The target is dihydropteroate synthase from Enterobacteriaceae, represented by this sequence, which may be only part of the enzyme: IQGKGIVNSISMKEGVDAFIHHAKLLRRYGAAVVVMAFDEQGQADTRARKIEICRRAYKILTGEVGFPAEDIIFDLNIFAVATGIE

The starting binder is a nanobody (VHH) of 123 residues: QVQLQESGGGLVQAGSSLRLACAATGSFSSIVIMGWYRQAPGKQRGMVAIIDSDGSANYADSVKGRFTISRDNAKNTVYLQMNSLKPEDTATYYCHAVALLADSSSGTLRLYWGQGTQVTVSS

A model of the two together, with the target as the first chain:
């Protein structure tokens, strides 16, 4: 979306409270955001963990934070790690 | 890719009910979240309700107790029952889905939007 800053990235690596704090700040500035597939246990290492982390992040962002869904971008680096595609 | 087809919008009087439906078709391995967003003229698109594949639902505060979202996983269809409609509910309602594509080995989730259906509530 032209004219809108994109922050790359935020994640739940430092916990849900920090994730929410950063997302609220970005929402206030009108930025789009890349969400990485990390939780408190680290980077997702399976397809199932990637889906669950992104599902959880989506629900927090669109619910508790009220982040515009059209401004959420899931991390394409999951692509490279999971498939070996360079 | 996923196509979303909405139906059920219209013009009604305040206090009336409407039921929206949206069917998802296309190439996907799973639809993780389905839901409804709305946009009134001059406003940003906002979440109305979303529902997970296990039936867990989240609602915007402005519609809690009046709107009910439900999902038929076998038909890949989401519904929005809208009761006690108010003029401030007037908007274009967009079907929304978060889906895993059928041909993706990476687990990439993509966001999809329908074309929208108009709901107009007159006083």
């Amino acid at each position: 979306i032209q004219g809108k800053g994109i922050v790359n990235s935020i994640s739940m690596k430092e916990g849900v409270d920090a994730f929410i704090h950063h997302a609220k700040l970005l929402r206030r500035y009108g930025a789009a955001v890349v969400v990485m597939a990390f939780d408190e246990q680290g980077q997702a290492d399976t397809r199932a963990r990637k889906i669950e982390i992104c599902r959880r992040a989506y629900k927090i962002l669109t619910g508790e934070v009220g982040f515009p869904a059209e401004d959420i971008i899931f991390d394409l680096n999951i692509f490279a790690v999971a498939t070996g595609i360079e | 890719q996923v196509q979303l087809q909405e139906s059920g919008g219209g013009l009604v009087q305040a206090g009336s009910s409407l039921r929206l439906a949206c069917a998802a078709t296309g190439s996907f391995s799973s639809i993780v979240i389905m839901g409804w967003y709305r946009q009134a003229p001059g406003k940003q698109r906002g979440m109305v309700a979303i529902i997970d594949s296990d039936g867990s639902a989240n609602y915007a505060d402005s519609v809690k107790g009046r709107f009910t979202i439900s999902r038929d996983n076998a038909k890949n269809t989401v519904y929005l029952q809208m009761n006690s409609l108010k003029p401030e509910d007037t908007a274009t309602y967009y079907c929304h889905a978060v889906a895993l594509l059928a041909d993706s080995s990476s687990g990439t989730l993509r966001l999809y939007w329908g074309q929208g259906t108009q709901v107009t509530v007159s006083s």

Numbering is sequential along each chain and follows no antibody scheme. The target site is mostly helical, with basic Arg47, Lys50, Arg55 and Lys59 alongside Ile51, Cys54, Tyr58, Thr62, Ala69 and Glu70. Strand residues Ile72 and Phe74 and loop residues Leu76 and Asn77 complete it.

At the start, binder Ile33, Tyr37, Ile50, His96 and Val98 gather around target Tyr58. Leu109 and Leu111, in the nanobody's third binding loop (CDR3), cover target Phe74, while Asp52 in CDR2 forms salt bridges with target Arg55 and Lys59. All structures and binding effects described here are computed predictions, not measurements.

## Step 1

Ser106Asp and Leu109Tyr, both in CDR3, are together predicted to be deleterious. Beforehand, binder Ser106 only grazes target Lys50, and Leu109 rests against target Cys54 and Phe74. Tyrosine may suit that nonpolar patch less well, but the variant cannot be placed reliably, so the cause is uncertain. The starting design is kept.

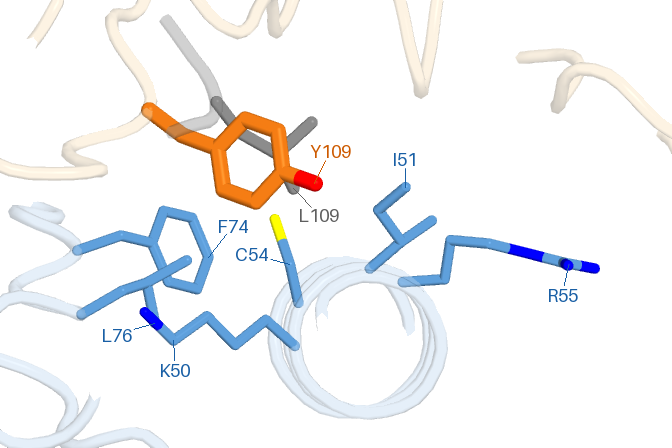
Leu109Tyr, with the old side chain in gray, the new one in orange, and target residues, including Cys54, Phe74 and Leu76, in blue. Here and below, any dashes link polar atoms that lie close in one sampled model; the text follows the consensus of the predictions, so the two can differ.

## Step 2

The calculation disfavors Gly107Pro with Leu111Phe. In the starting CDR3, Gly107 has no stable contact and Leu111 lies against target Phe74. Proline could restrict the loop and phenylalanine could crowd the interface, but no dependable model of the complex emerges to support either idea. Neither is retained.

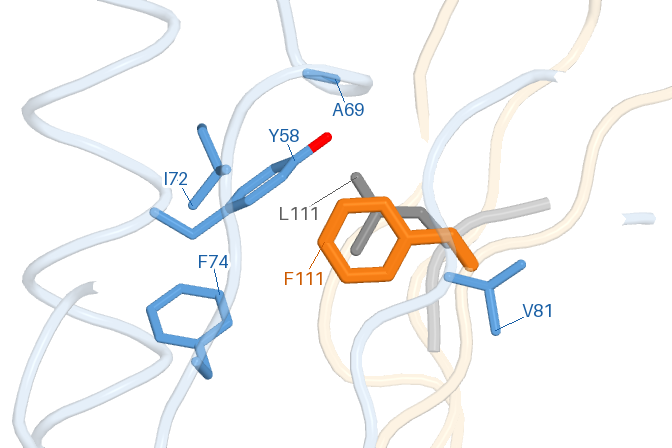
Leu111Phe, shown with target Tyr58, Ala69, Ile72 and Phe74.

## Step 3

His96Asp and Gly107Ala, again in CDR3, are disfavored and dropped. Binder His96 originally sits against target Tyr58 and hydrogen-bonds to it, a role that a short, charged aspartate may fill poorly. The new binding geometry is unresolved, and an effect of alanine on the loop cannot be excluded.

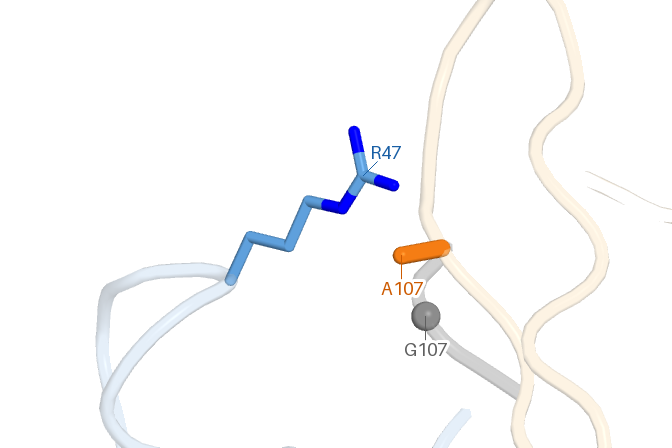
Gly107Ala, shown with target Arg47.

## Step 4

Combining Val98Tyr with Thr108Asp is predicted to be deleterious, so the starting design stands. In CDR3, Val98 contacts target Tyr58, while Thr108 has no consistent partner. A tyrosine may be too large for the space valine occupies, although the variant's position on the target is too uncertain to tell.

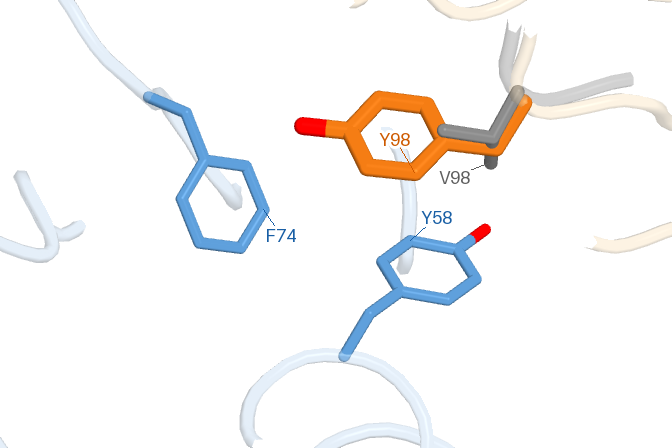
Val98Tyr, shown with target Tyr58 and Phe74.

## Step 5

Ser53Asp and Asp54Leu in CDR2 are strongly favored by the calculation. Neither original residue engages the target steadily. Now binder Asp53 forms a salt bridge with target Arg55, and Leu54 packs against the same arginine. Binder Asp52 gives up its own salt bridge to that residue, while Ser56 gains a hydrogen bond to target Lys59.

Arginine has a charged tip on a hydrocarbon stem, so an acid beside a nonpolar residue plausibly complements both parts. The substitutions share the credit, and both are carried forward.

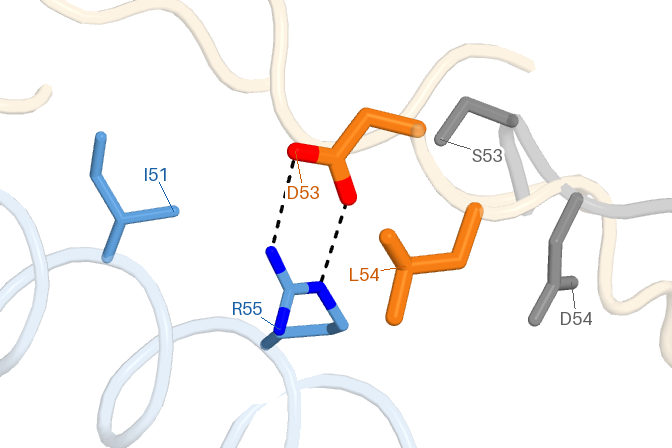
Ser53Asp and Asp54Leu, shown with target Ile51 and Arg55.

## Step 6

Relative to the best design so far, Leu54Asn with Val98Ile is predicted to be deleterious. Binder Asn54 keeps little of leucine's contact with target Arg55, and Ser29 loses its hydrogen bond to target Arg47. Ile98 reaches target Cys54 as well as Tyr58, but the added packing apparently does not compensate. The pair is discarded.

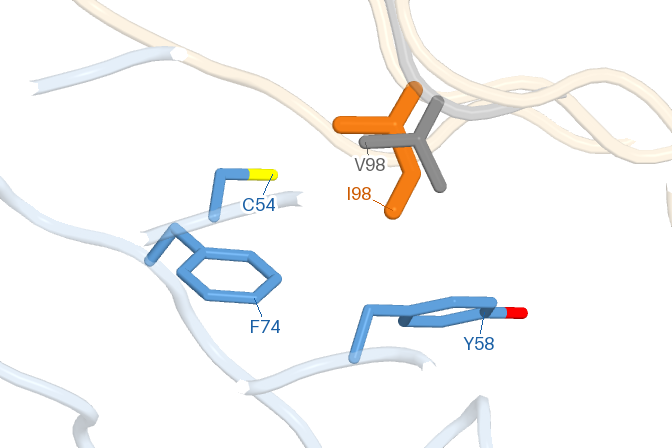
Val98Ile, shown with target Cys54, Tyr58 and Phe74.

## Step 7

Gly107Asp and Arg110Asp in CDR3 are predicted to be beneficial. Where glycine merely brushed the surface, binder Asp107 forms salt bridges with target Arg47 and Lys50, packs against that lysine and makes a backbone hydrogen bond to target Asn77. The hydrogen bond from binder Ser29 to target Arg47 is lost.

Binder position 110 has no stable contact before or after. Asp107 is therefore the likelier contributor, though reversing a positive charge may also help near a basic site. Both substitutions are kept.

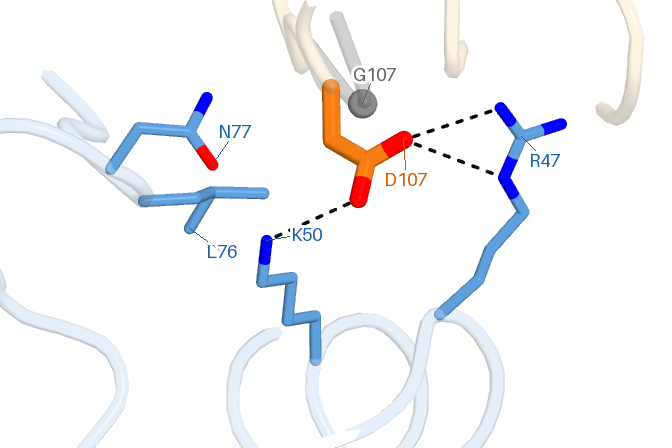
Gly107Asp, shown with target Arg47, Lys50, Leu76 and Asn77.

## Step 8

The reversions Leu54Asp and Asp107Gly are strongly disfavored and are not adopted. Binder position 54 stops packing against target Arg55, and position 107 loses its links to target Arg47, Lys50 and Asn77. Binder Ser29 regains its hydrogen bond to target Arg47, which seems a poor exchange for these contacts.

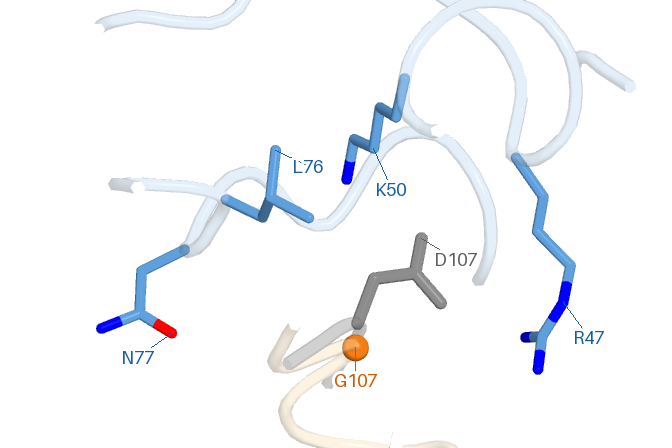
Asp107Gly, shown with target Arg47, Lys50, Leu76 and Asn77.

## Step 9

A large deleterious effect is predicted for Ser56Tyr with Leu109Tyr. Binder Tyr56 lacks serine's hydrogen bond to target Lys59. Tyr109 keeps contact with target Cys54 but leaves Phe74 and Leu76 for Lys50 and Ile51, hydrogen-bonding to the Ile51 backbone. Binder Asp107 also stops packing against target Lys50. The new contacts may be worth less than those they displace, and both substitutions are dropped.

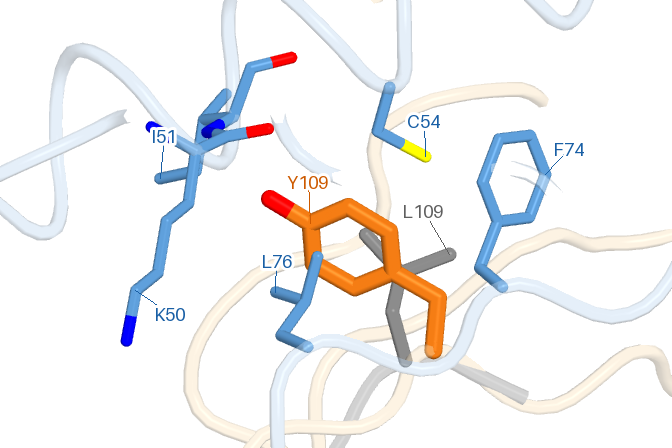
Leu109Tyr, shown with target Lys50, Ile51, Cys54, Phe74 and Leu76.

## Step 10

Ser29Asp with Ser56Thr is predicted to be neutral. In CDR1, Asp29 turns a marginal contact with target Arg47 into packing and a salt bridge. However, binder Thr56 loses the hydrogen bond to target Lys59, and Asp107 loses its backbone bond to target Asn77. Gains and losses may cancel, or an arginine already paired with an acid may gain little from another. The best design so far is unchanged.

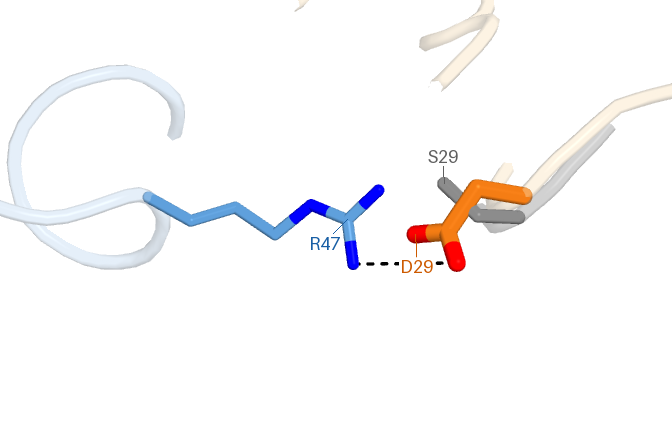
Ser29Asp, shown with target Arg47.

## Step 11

The calculation strongly disfavors Asn58Thr with His96Arg. Binder position 58 only skims target Lys59 in either form. Arg96 preserves the hydrogen bond to target Tyr58 and adds one to the backbone of target Ala69, and further contacts appear elsewhere. These contacts do not explain the result, although placing a long, positive side chain in the interface could carry a cost. Neither substitution is kept.

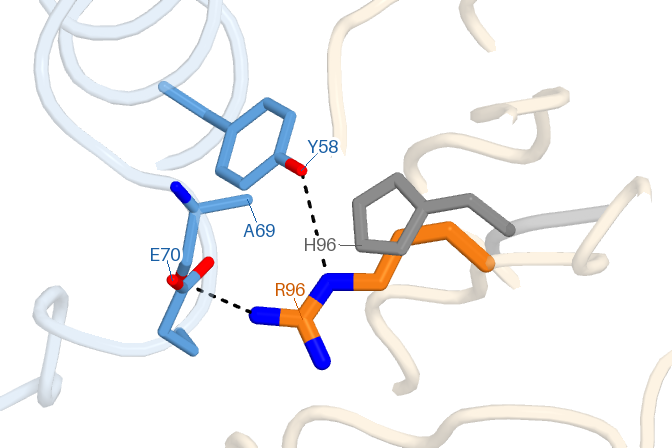
His96Arg, shown with target Tyr58, Ala69 and Glu70.

## Step 12

Ile50Tyr and Leu101Ile are favored by the calculation. In CDR2, Tyr50 maintains isoleucine's packing against target Tyr58, extends it to Lys59 and hydrogen-bonds to Thr62. A ring tipped with a hydroxyl appears well matched to this partly polar stretch of helix.

In CDR3, position 101 has no steady contact with either side chain, but Asp107 gains packing against target Arg47, so an indirect contribution is possible. Both substitutions join the best design so far.

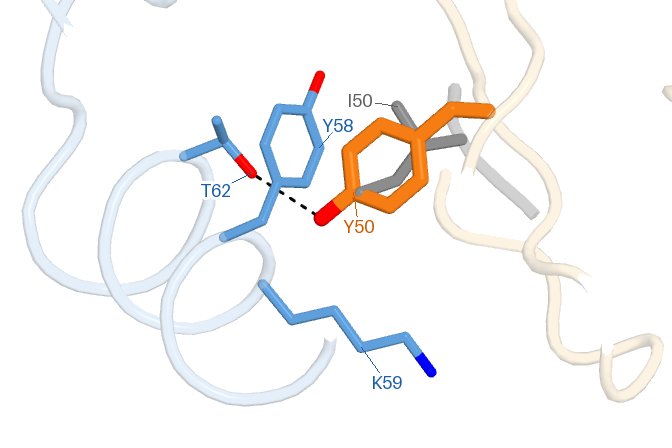
Ile50Tyr, shown with target Tyr58, Lys59 and Thr62.

## Step 13

Asp53Arg with Leu54Gly is predicted to be strongly deleterious. Both CDR2 positions disengage from target Arg55, and binder Asp52 and Ser56 lose their polar bonds to target Lys59. Arginine brings a like charge toward a basic helix, while glycine removes the packing side chain and may loosen the loop. The pair is rejected.

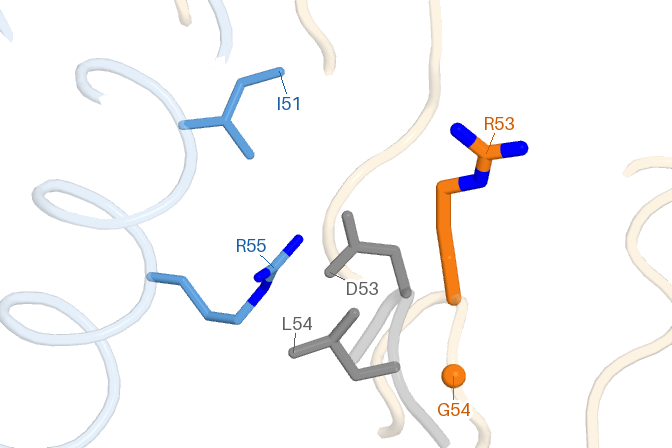
Asp53Arg and Leu54Gly, shown with target Ile51 and Arg55.

## Step 14

Restoring starting residues through Tyr50Ile and Leu54Asp is disfavored. Binder Ile50 still meets target Tyr58 but no longer Lys59 or Thr62. Asp54 makes no lasting contact with target Arg55, and Ser56 loses its bond to target Lys59. Opposite charge alone seems insufficient, since an acid pairs with that arginine from binder position 53 but not from 54. Tyr50 and Leu54 stay.

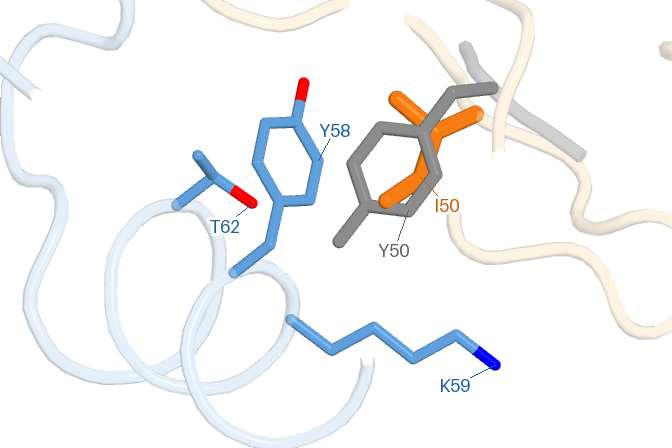
Tyr50Ile, shown with target Tyr58, Lys59 and Thr62.

## Step 15

The prediction for Ile33Leu with Thr108Glu is neutral, and the pair is not carried forward. In CDR1, leucine lies against target Tyr58 as isoleucine does, while binder position 108 remains at the fringe of target Leu76. The hydrogen bond from binder Ser56 to target Lys59 disappears, suggesting that it is not essential.

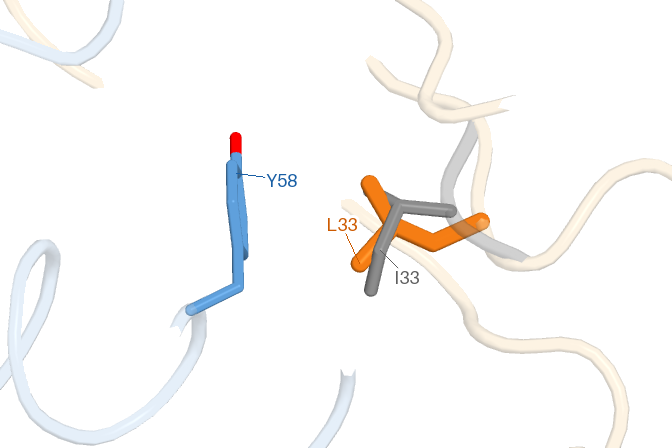
Ile33Leu, shown with target Tyr58.

## Step 16

Tyr50Ile with Asp52Leu is strongly disfavored and is set aside. Binder position 50 again loses target Lys59 and Thr62, and Ser56 loses its hydrogen bond. Leu52 still packs against target Arg55 and Lys59 but cannot form aspartate's salt bridge to the lysine. The penalty exceeds that of step 14, which shares Tyr50Ile, suggesting that the charge at binder position 52 matters.

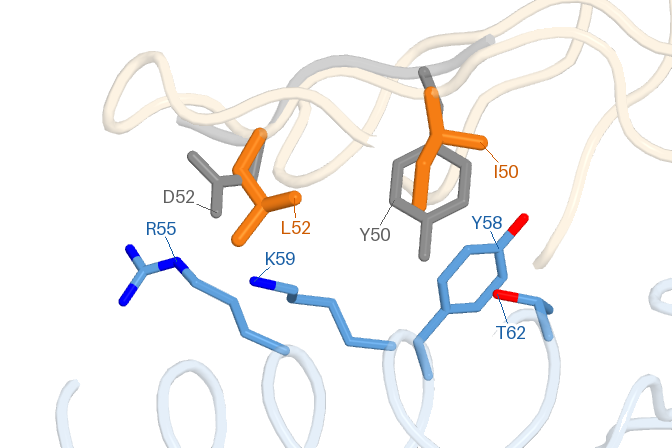
Tyr50Ile and Asp52Leu, shown with target Arg55, Tyr58, Lys59 and Thr62.

## Step 17

Tyr50Trp and Thr108Trp are together predicted to be deleterious. Binder Trp50 reproduces tyrosine's contacts with target Tyr58, Lys59 and Thr62, and Trp108 hardly reaches target Leu76. However, target Lys59 loses its salt bridge with binder Asp52 and its hydrogen bond with binder Ser56. The larger ring at position 50 may disturb these neighbors, though its effect is not isolated. Neither tryptophan is retained.

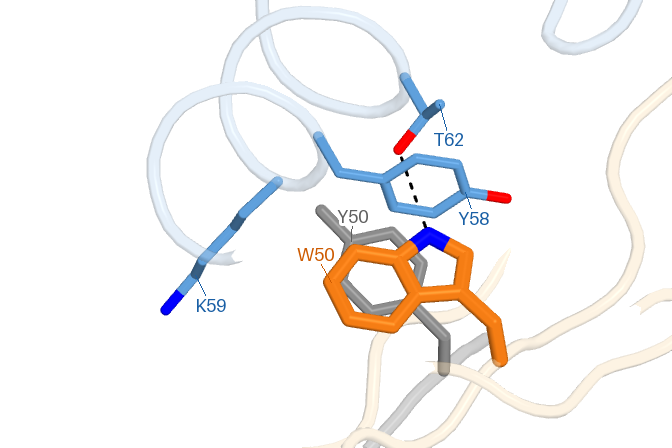
Tyr50Trp, shown with target Tyr58, Lys59 and Thr62.

## Step 18

The calculation strongly disfavors Tyr50Glu with Asp107Leu. Glutamate removes the ring that lay against target Tyr58 and Lys59, and leucine removes the charge that paired with target Arg47 and Lys50. These losses are a plausible cause, but the variant has no trustworthy bound geometry, so its contacts are unknown. It is not adopted.

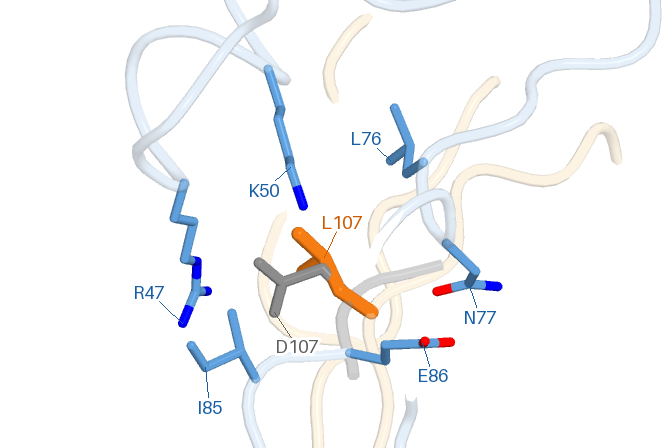
Asp107Leu, shown with target Arg47, Lys50, Leu76 and Asn77.

## Final design and target preferences

The best design overall comes from step 12 and is strongly favored over the start by the calculation. It carries Ile50Tyr, Ser53Asp, Asp54Leu, Leu101Ile, Gly107Asp and Arg110Asp, and its interface is predicted with confidence.

Its sequence is: QVQLQESGGGLVQAGSSLRLACAATGSFSSIVIMGWYRQAPGKQRGMVAYIDDLGSANYADSVKGRFTISRDNAKNTVYLQMNSLKPEDTATYYCHAVALIADSSSDTLDLYWGQGTQVTVSS

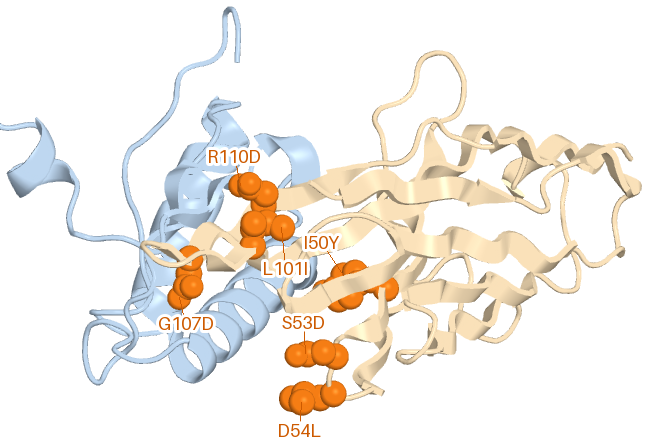
The whole final complex, with the target in pale blue, the binder in pale orange and the side chains that differ from the start as orange spheres.

The predictions favor acids placed where they can pair with the target's basic side chains: binder Asp52 with target Lys59, Asp53 with target Arg55, and Asp107 with target Arg47 and Lys50. They also favor packing beside these pairs, with a nonpolar leucine at binder position 54 against target Arg55, and a tyrosine at position 50 spanning target Tyr58, Lys59 and Thr62.

The favored design keeps its original core. Binder Ile33 and Val98 supply aliphatic packing around target Tyr58, and binder Tyr37 and His96 hydrogen-bond to it. Leucines at binder positions 109 and 111 cover target Phe74, while framework Trp113 rests against target Ala69 and Glu70. Binder positions 29, 33 and 56 appear to tolerate modest changes without predicted gain.

Because substitutions come in pairs, preferences at single positions remain inferences. With that limit, the predictions argue against aromatic residues at binder positions 98, 109 and 111, aspartate or arginine at 96, and glycine or small polar residues at 54. They also disfavor replacing Tyr50 with isoleucine, tryptophan or glutamate, and the variants that remove an acid from position 52, 53 or 107 all carry large predicted penalties.